# A nanobody against an acidic loop of a UPF0251 protein

Let me begin with an aspartate. It sat in a short loop, with other acidic residues on either side and a pair of neighbouring isoleucines just upstream, so that charge and grease shared one small patch. That patch belonged to our target, the UPF0251 protein ENM09_05515, and the binder was a nanobody.

Here is the target sequence: MPRPRICRRVGFRPNVTYFKPAGMRIIDLDESILTVDEFEAVRLKDLLGLEQEECAKKMNISQPTFHRLIISARKKIADAIINGKAIKIEGGNFRFRR

And here is the starting nanobody: QVQLVESGGGLVQAGGSLRLSCAASGFTFSTKPMYWYRQAPGKEREWVAAISPSGDRTRYADSVKGRFTISRDNAKNTVYLQMNSLKPEDTAVYYCNVRERRGGYSPIHYWGQGTQVTVSA

The two are predicted to dock like this:
């Protein structure tokens, strides 16, 4: 059996949770769902530039788990930018840091 | 492969109601807007209704506002069109539609085979 999912620690609450191409109606947009834990992975690795081991430690997950998460997150962001989709930030397996 | 299968059409008297269904497969249904169109004999296909991926936003053609309601069930990969207060002018083949958006290109449209709605006076 795979290990049960452990809540990923998130150090930053998203302020804005919906991004869309300008000049397109919301009703006509495909949505790319970026989960809150995927959002955190991008923040730590790609915005703050931390090494993958440190990112994984801050999120309380393994390095292989972090690697899968960041790859998934990057693909969703690229898809939305290239294909003109809305990005909605919601869901995922996480808890905010206290 | 994208597949759309409409059902629920039929013959109904003016003032009556019908509920159309469209079963979708071959794509991630919950992330895509869905559309209903219709085509009367000898006329161009016309847009009828749209619904956002989550189902929280809808739009309608002026000719059907207040009479038709689009809805969706993302767990069943199905979009619906509830048609009330039907008029003979609503007689058409009804199609559901999904679009594939590609960066820098016009969207690709996918259509079902359609379901006939006939409204008698």
């Amino acid at each position: 059996m795979p290990r049960p999912r452990i809540c990923r620690r998130v150090g930053f609450r998203p302020n804005v949770t919906y991004f869309k191409p300008a000049g397109m109606r919301i009703i006509d947009l495909d949505e790319s769902i970026l989960t809150v834990d995927e959002f955190e992975a991008v923040r730590l690795k790609d915005l703050l530039g931390l090494e993958q081991e440190e990112c994984a430690k801050k999120m309380n997950i393994s390095q292989p788990t972090f690697h899968r998460l960041i790859i998934s997150a990057r693909k969703k962001i690229a898809d939305a930018i290239i294909n003109g989709k809305a990005i909605k930030i919601e869901g995922g397996n996480f808890r905010f840091r206290r | 492969q994208v597949q759309l299968v409409e059902s629920g059409g039929g013959l109904v008297q003016a003032g009556g109601s019908l509920r159309l269904s469209c079963a979708a497969s071959g794509f991630t249904f919950s992330t895509k807007p869905m559309y209903w169109y219709r085509q009367a004999p000898g006329k161009e296909r016309e847009w009828v209704a749209a619904i956002s991926p989550s189902g929280d936003r809808t739009r309608y053609a002026d000719s059907v506002k207040g009479r038709f309601t689009i809805s969706r069930d993302n767990a069943k990969n199905t979009v619906y069109l509830q048609m009330n207060s039907l008029k003979p002018e609503d007689t058409a083949v009804y199609y559901c539609n999904v679009r594939e958006r590609r960066g820098g290109y016009s969207p690709i449209h996918y259509w079902g085979q359609g379901t006939q709605v006939t409204v008698s006076a």

Every structure I will describe was computed, and every verdict came from a prediction about the interface, with no affinity ever measured. Numbering runs sequentially along each chain, with no antibody scheme applied.

That aspartate was the target's Asp30. Before it came helical Ile26, Ile27 and Asp28, then Leu29 in the loop; after it came Glu31 on a strand. Ile82, Asn83 and Lys85 formed another edge of the site. A script chose the mutations, and each design was compared with the best one so far, which I will call the parent sequence.

## Around the rim, from Ile26 to Asn83

We started with Lys32Met and Arg57Lys. In CDR1 of the binder, Lys32 had packed against the target's Asp30 and formed a salt bridge with it, while Arg57 in CDR2 had rested on the target's Ile26. Predicted binding was weaker. No reliable pose emerged, so there were no new contacts to inspect. Methionine cannot form a salt bridge, which made it the natural suspect, but the two mutations were not separated.

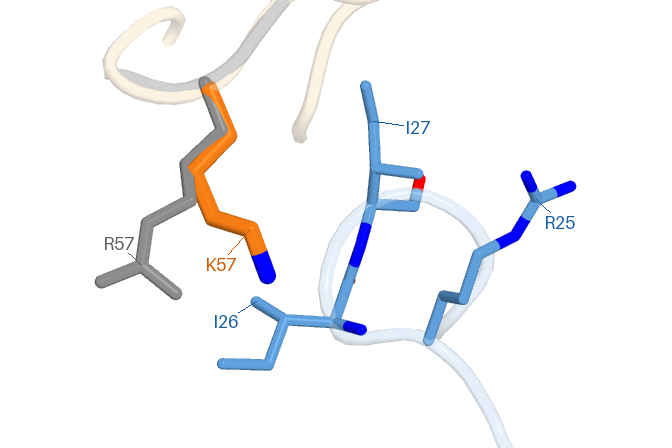
Arg57Lys, laid onto the parent's pose near the target's Arg25, Ile26 and Ile27, with the old side chain in gray, the new one in orange and target residues in blue. Here and below, any dashes link polar atoms that lie close in one sampled model; some don't hold up in repeat predictions, and the text doesn't count them.

The next design paired Arg57Lys with Gly103Ser. Arg57 had lain against Ile26, and the backbone of Gly103, in CDR3, had made a hydrogen bond to the target's Asn83. This design scored below the parent sequence, and its placement was also uncertain. Serine may have disturbed the loop, though the lysine common to both designs could equally have been responsible.

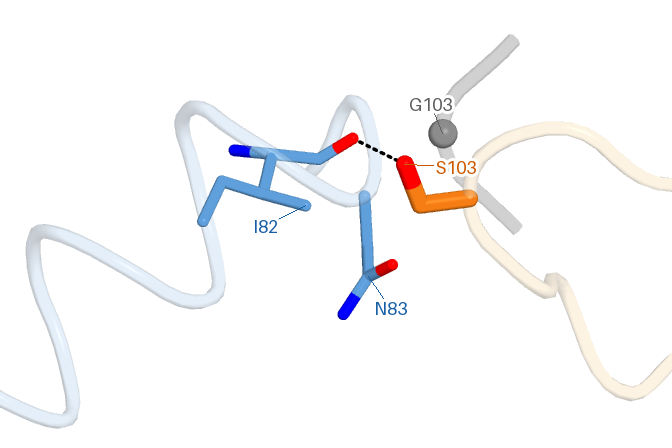
Gly103Ser beside the target's Ile82 and Asn83.

Then came Gly103Met alone, replacing the glycine whose backbone bonded to Asn83. It was predicted to be neutral, and the parent was kept. The methionine packed on the target's Ile82, and the hydrogen bond was gone. Perhaps one interaction paid for the other; in this parent, at least, glycine was not indispensable.

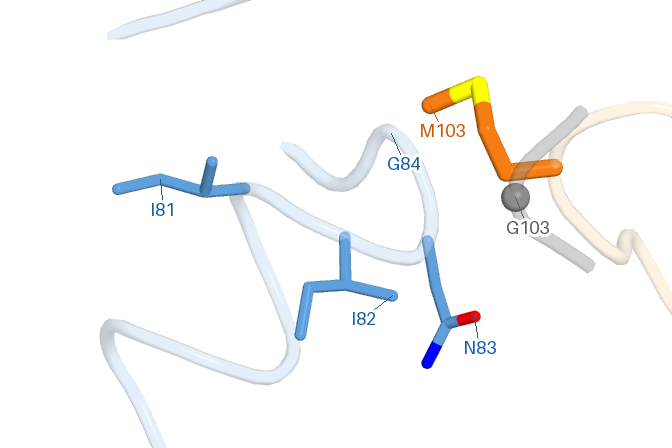
Gly103Met with the target's Ile81, Ile82, Asn83 and Gly84.

## The centre of the site, from Ile27 to Asp30

Pro33Lys and Arg101Thr arrived together. The binder's Pro33 had nestled against the target's Ile27, Asp28, Leu29 and Asp30, and its Arg101, in CDR3, had donated a hydrogen bond to the backbone of Asp28. The pair was predicted to diminish binding greatly. The nanobody could not be placed with confidence. I suspect a long, charged lysine fitted poorly in so enclosed a spot, even with acids nearby, but the threonine may have contributed.

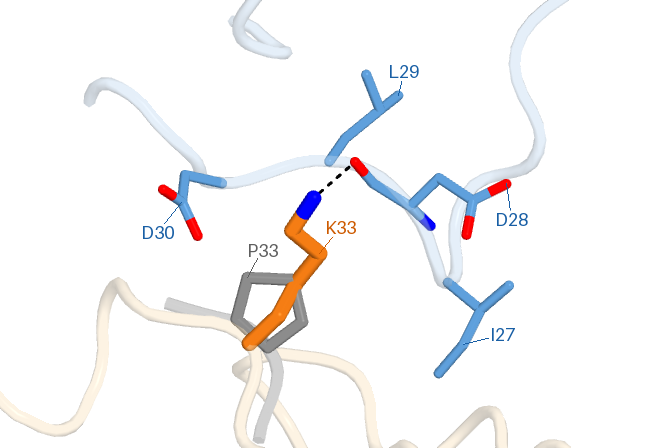
Pro33Lys with the target's Ile27, Asp28, Leu29 and Asp30.

Next, Arg101Leu by itself replaced the arginine that bonded to the Asp28 backbone. This design was predicted to bind better, and it became the parent sequence. Leu101 packed against the target's Asp30, Asn83 and Lys85. Meanwhile the binder's Arg99 took up a hydrogen bond to the Asp28 backbone and added a salt bridge to Asp30, although Pro33 lost its contact with Ile27. A plausible reading is that leucine supplied packing without putting a positive charge near Lys85, and left the polar work to a better placed arginine.

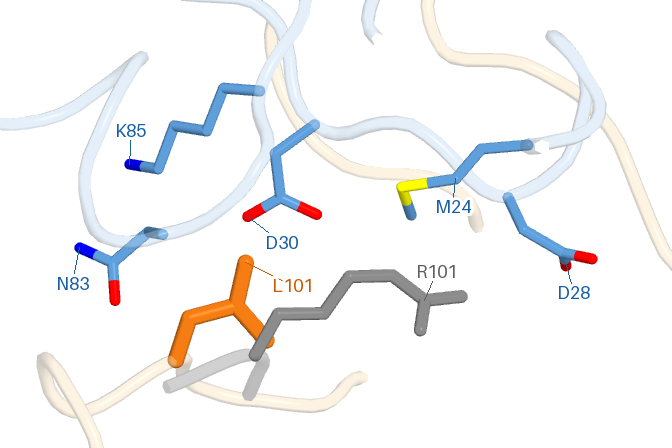
Arg101Leu among the target's Met24, Asp28, Asp30, Asn83 and Lys85.

Over in CDR2, Ala50Arg changed a residue that had packed on the target's Ile27. Predicted binding was much weaker, and no trustworthy pose was found. An alanine touching an isoleucine suggests a tight, nonpolar space, where arginine would probably bring too much bulk and a charge that is hard to satisfy.

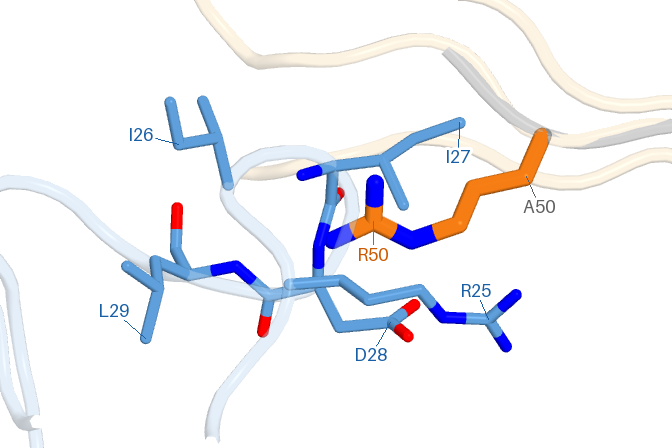
Ala50Arg, laid onto the parent's pose, with the target's Arg25, Ile26, Ile27, Asp28 and Leu29.

With Arg99Tyr we turned to the binder residue that now held both the Asp28 backbone and the Asp30 carboxylate. The design scored far below the parent sequence, without settling into a dependable pose. Tyrosine can donate a hydrogen bond, but it has neither the charge nor the multiple donors of arginine. The result supported the idea that Arg99 had become an anchor.

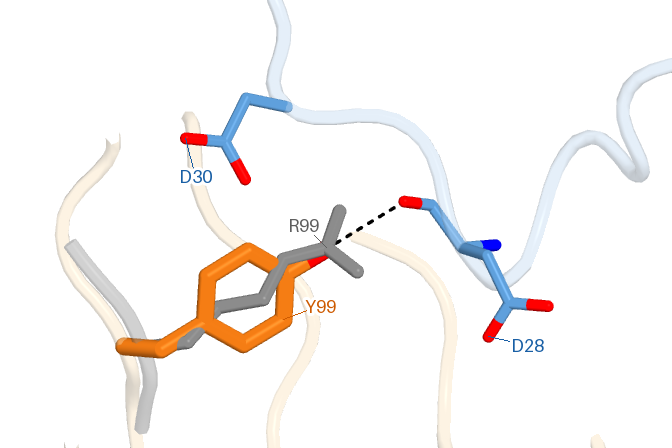
Arg99Tyr near the target's Asp28 and Asp30.

The following design combined Lys32Asn with Ser52Ile. Lys32 had been packed and salt-bridged against Asp30, and Ser52, in CDR2, had sat against Ile27. Together they were predicted to be strongly deleterious. The pose was too uncertain to read. Losing the salt bridge could have hurt, as could crowding the isoleucine, and this design could not tell us which.

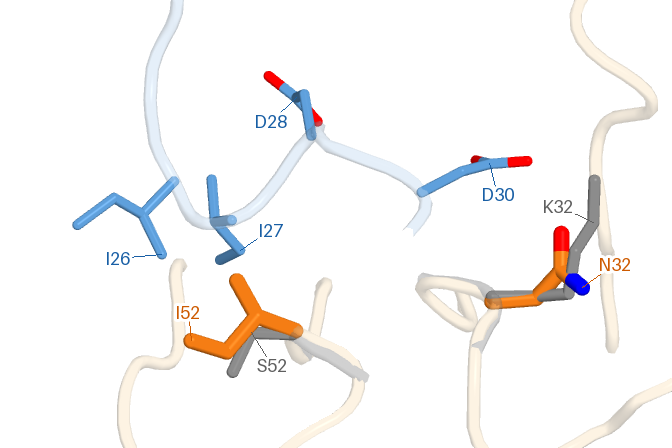
Ser52Ile and Lys32Asn, laid onto the parent's pose, with the target's Ile26, Ile27, Asp28 and Asp30.

## The flanks, at Glu31, the isoleucines and Asn83

Pro53Val altered a CDR2 residue that had packed on the target's Glu31. It was predicted to boost binding, and was carried into a new parent sequence alongside Leu101. Valine packed on that same glutamate. Elsewhere, Lys32 lost its packing on Asp30, kept the salt bridge, and came close to the like charge of the target's Lys85. None of that explained the gain. Removing the proline ring may have let the loop settle more comfortably, but that is a guess.

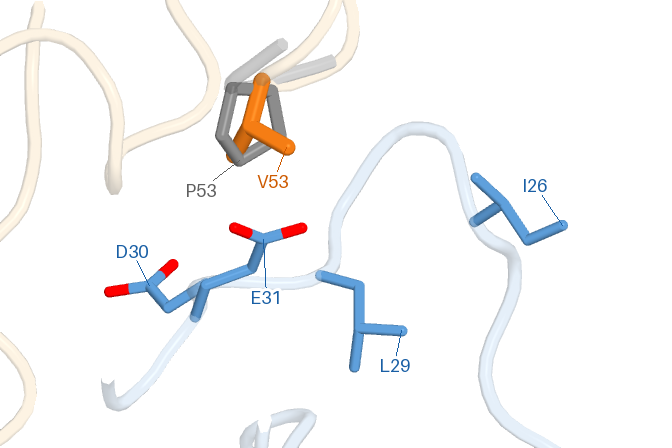
Pro53Val with the target's Ile26, Leu29, Asp30 and Glu31.

Then Ser52Ile was paired with Arg59Thr. In this parent, Ser52 had packed on both Ile26 and Ile27, while the binder's Arg59 had packed on Ile27 and lain near the target's Arg25. The design was predicted to bind far worse. Ile52 still touched both isoleucines, Thr59 still touched Ile27, and the like-charge approaches to Arg25 and Lys85 both disappeared. Those contacts looked harmless and did not account for the loss, which might have come from bulk at 52 or from a shorter side chain at 59.

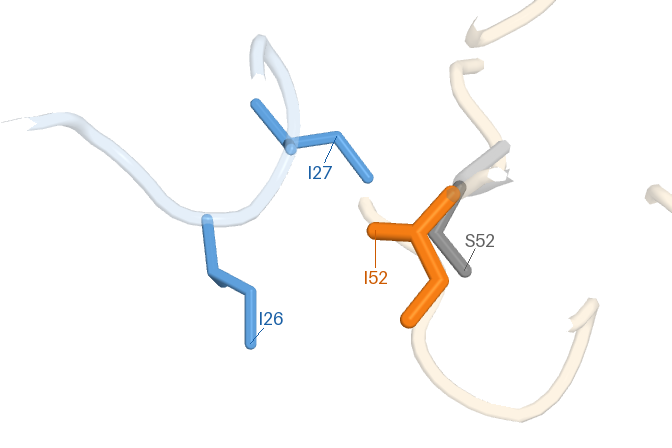
Ser52Ile against the target's Ile26 and Ile27.

Arg57Leu put a hydrophobic residue in place of the arginine resting on Ile26. Predicted binding was essentially unchanged, so the parent stayed. Leucine reached Ile27 as well as Ile26, yet the extra contact bought nothing, perhaps because this position was too peripheral to bury much surface.

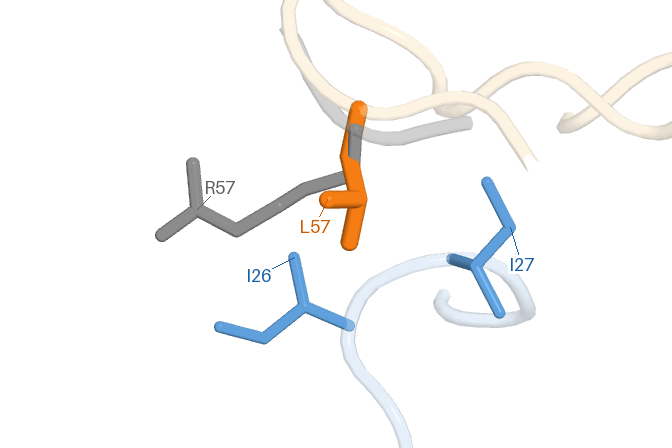
Arg57Leu beside the target's Ile26 and Ile27.

Ser30Asp concerned the binder's own residue 30, in CDR1, which had only grazed the target's Glu31. It was predicted to diminish binding sharply. The new aspartate made no consistent contact with the target, and Lys32 no longer approached Lys85. Direct contacts gave no explanation. Repulsion from the target's Glu31 and Asp30 was a reasonable possibility, since charges act without touching.

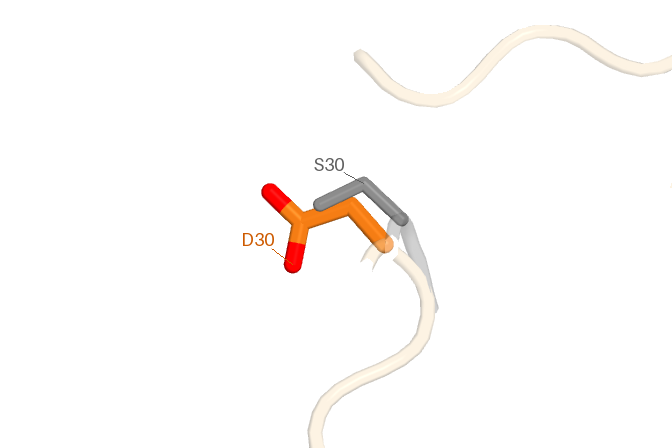
Ser30Asp on the binder, with no target residue close enough to be drawn.

Ser52Trp placed the largest side chain where the serine had packed on Ile26 and Ile27. This design scored far below its parent. And yet the tryptophan packed on the target's Tyr18 and both isoleucines, and made hydrogen bonds to the backbone of Ile26 and Leu29. Lys32 even regained its packing on Asp30 and moved away from Lys85. Notice how poor a guide that rich set of contacts was. My inference is that fitting the ring in compromised the way the two surfaces met.

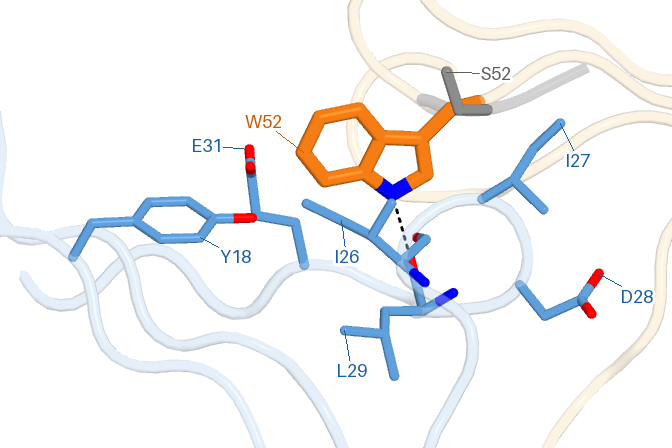
Ser52Trp among the target's Tyr18, Ile26, Ile27, Asp28, Leu29 and Glu31.

Arg57Asp reversed the charge of the binder residue lying on Ile26. The mutation was predicted to be neutral and was not kept at this point. Aspartate packed on Ile26, as arginine had. With positive, hydrophobic and negative side chains faring alike, position 57 appeared to care little about chemistry.

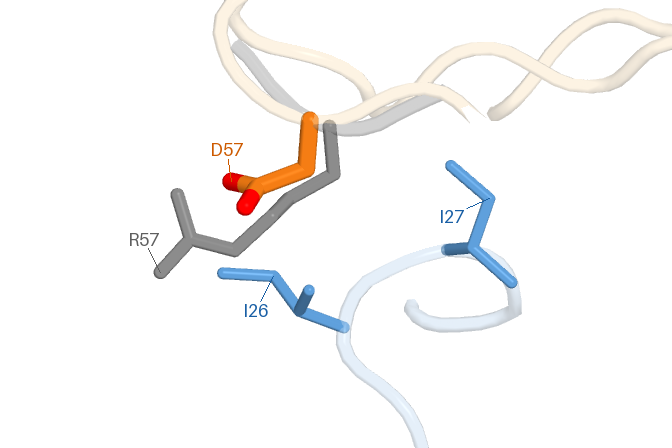
Arg57Asp near the target's Ile26 and Ile27.

Back in CDR3, Gly103Leu replaced the glycine whose backbone bonded to Asn83. Predicted binding was much weaker, and no convincing pose was obtained. Remember that methionine had been tolerated here, so size alone was not the answer. Branched leucine may have been harder to accommodate than flexible methionine, or the loop may have become less forgiving in a parent that now carried Leu101 and Val53.

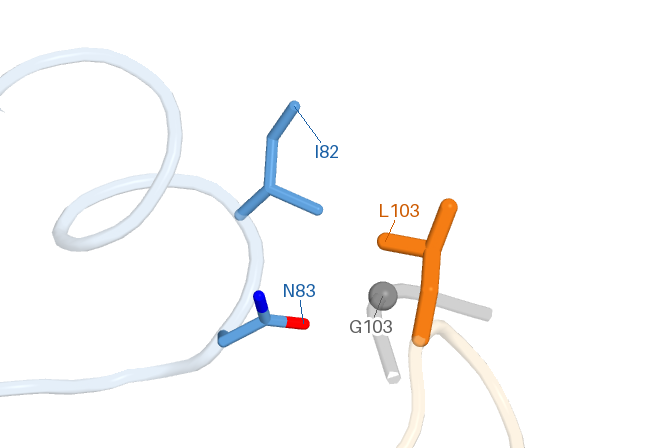
Gly103Leu beside the target's Ile82 and Asn83.

## Where CDR1 and CDR2 meet Ile27

Pro33Val was combined with Arg57Asp. In this parent, Pro33 had packed on Asp28, Leu29 and Asp30, and Arg57 on Ile26. The combination was predicted to be beneficial, and both mutations entered the parent sequence.

Val33 packed on Ile27, Asp28 and Leu29, and its backbone formed a hydrogen bond to Asp30. Asp57 stayed on Ile26, and Lys32 packed on Asp30 again. In exchange, the binder's Tyr35 lost a hydrogen bond to Asp28, and Ser52 eased away from Ile27. Because Arg57Asp alone had been neutral in the same parent, the valine probably deserved the credit. It stayed compact and nonpolar, unlike the earlier lysine, while offering the backbone NH that proline lacks.

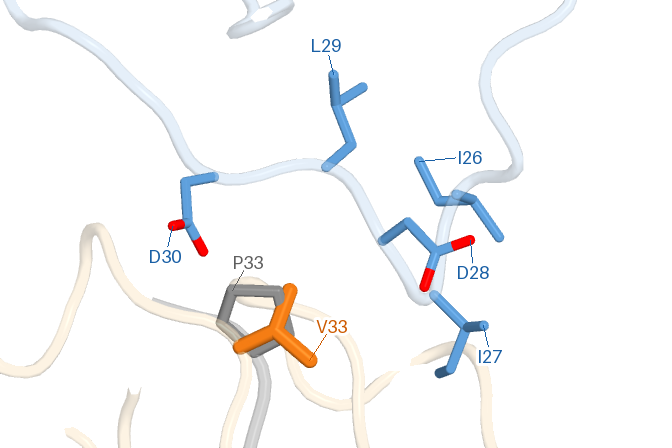
Pro33Val with the target's Ile26, Ile27, Asp28, Leu29 and Asp30.

Ser52Ile was then tried alone, at a serine that by now only brushed Ile26 and Ile27. The design was predicted to bind far worse. Ile52 packed on both isoleucines, but Val33 lost its contact with Asp28 and Asp57 lost Ile26. The larger side chain seemed to gain its contacts at its neighbours' expense. Every design that enlarged position 52 had fared badly, and here no second mutation could share the blame.

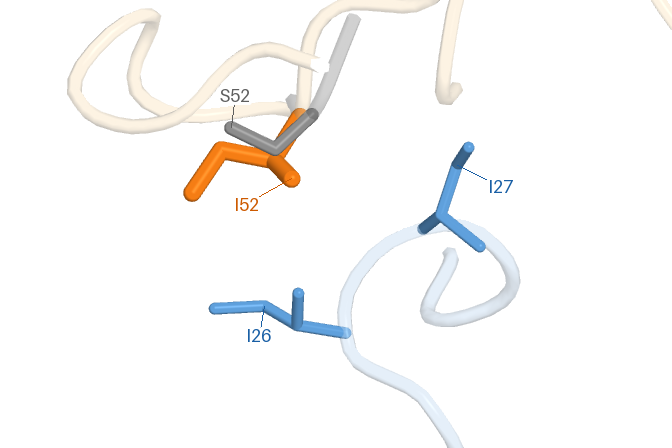
Ser52Ile alone, against the target's Ile26 and Ile27.

## The interface as a whole

The best design carried Pro33Val, Pro53Val, Arg57Asp and Arg101Leu. Its predicted binding was much stronger than that of the starting nanobody, although the modelled interface was only moderately confident.

Here is its sequence: QVQLVESGGGLVQAGGSLRLSCAASGFTFSTKVMYWYRQAPGKEREWVAAISVSGDDTRYADSVKGRFTISRDNAKNTVYLQMNSLKPEDTAVYYCNVRELRGGYSPIHYWGQGTQVTVSA

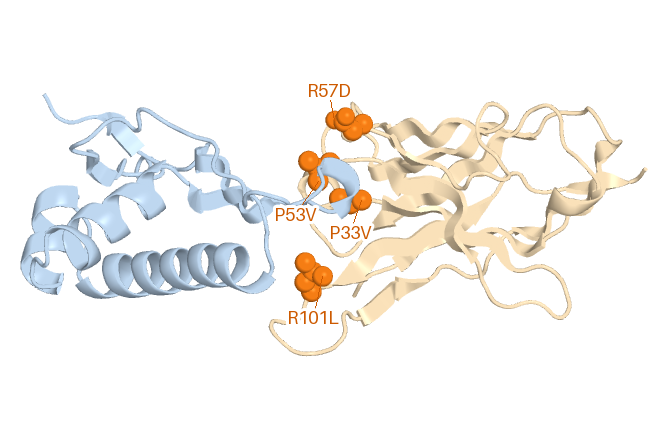
The whole final complex, with the target in pale blue, the binder in pale orange and the side chains that differ from the start as orange spheres.

So what did this target want? At the centre, the predictions favored positive charge aimed at its Asp30. The binder's Arg99 supplied that while also bonding to the Asp28 backbone, and Lys32 added its own salt bridge, though it was never tested alone. They also favored backbone hydrogen bonds along this stretch, from Val33 to Asp30 and from the unmutated Thr31 to the backbone of Glu31.

Around that polar core, they favored modest aliphatic side chains on the binder: valine at 33 over Ile27 to Leu29, valine at 53 on Glu31, and leucine at 101 on Asn83. Facing the target's isoleucines, they favored small residues, Ala50 and Ser52, while position 57 accepted arginine, leucine or aspartate. Glycine remained the safe choice at 103, with its backbone bonded to Asn83.

The predictions argued against bulk at 50 or 52, leucine at 103, tyrosine in place of Arg99, and a negative charge at the binder's position 30, near the target's acidic loop. Even beside those inviting isoleucines, they favored leaving room over adding hydrophobic contacts.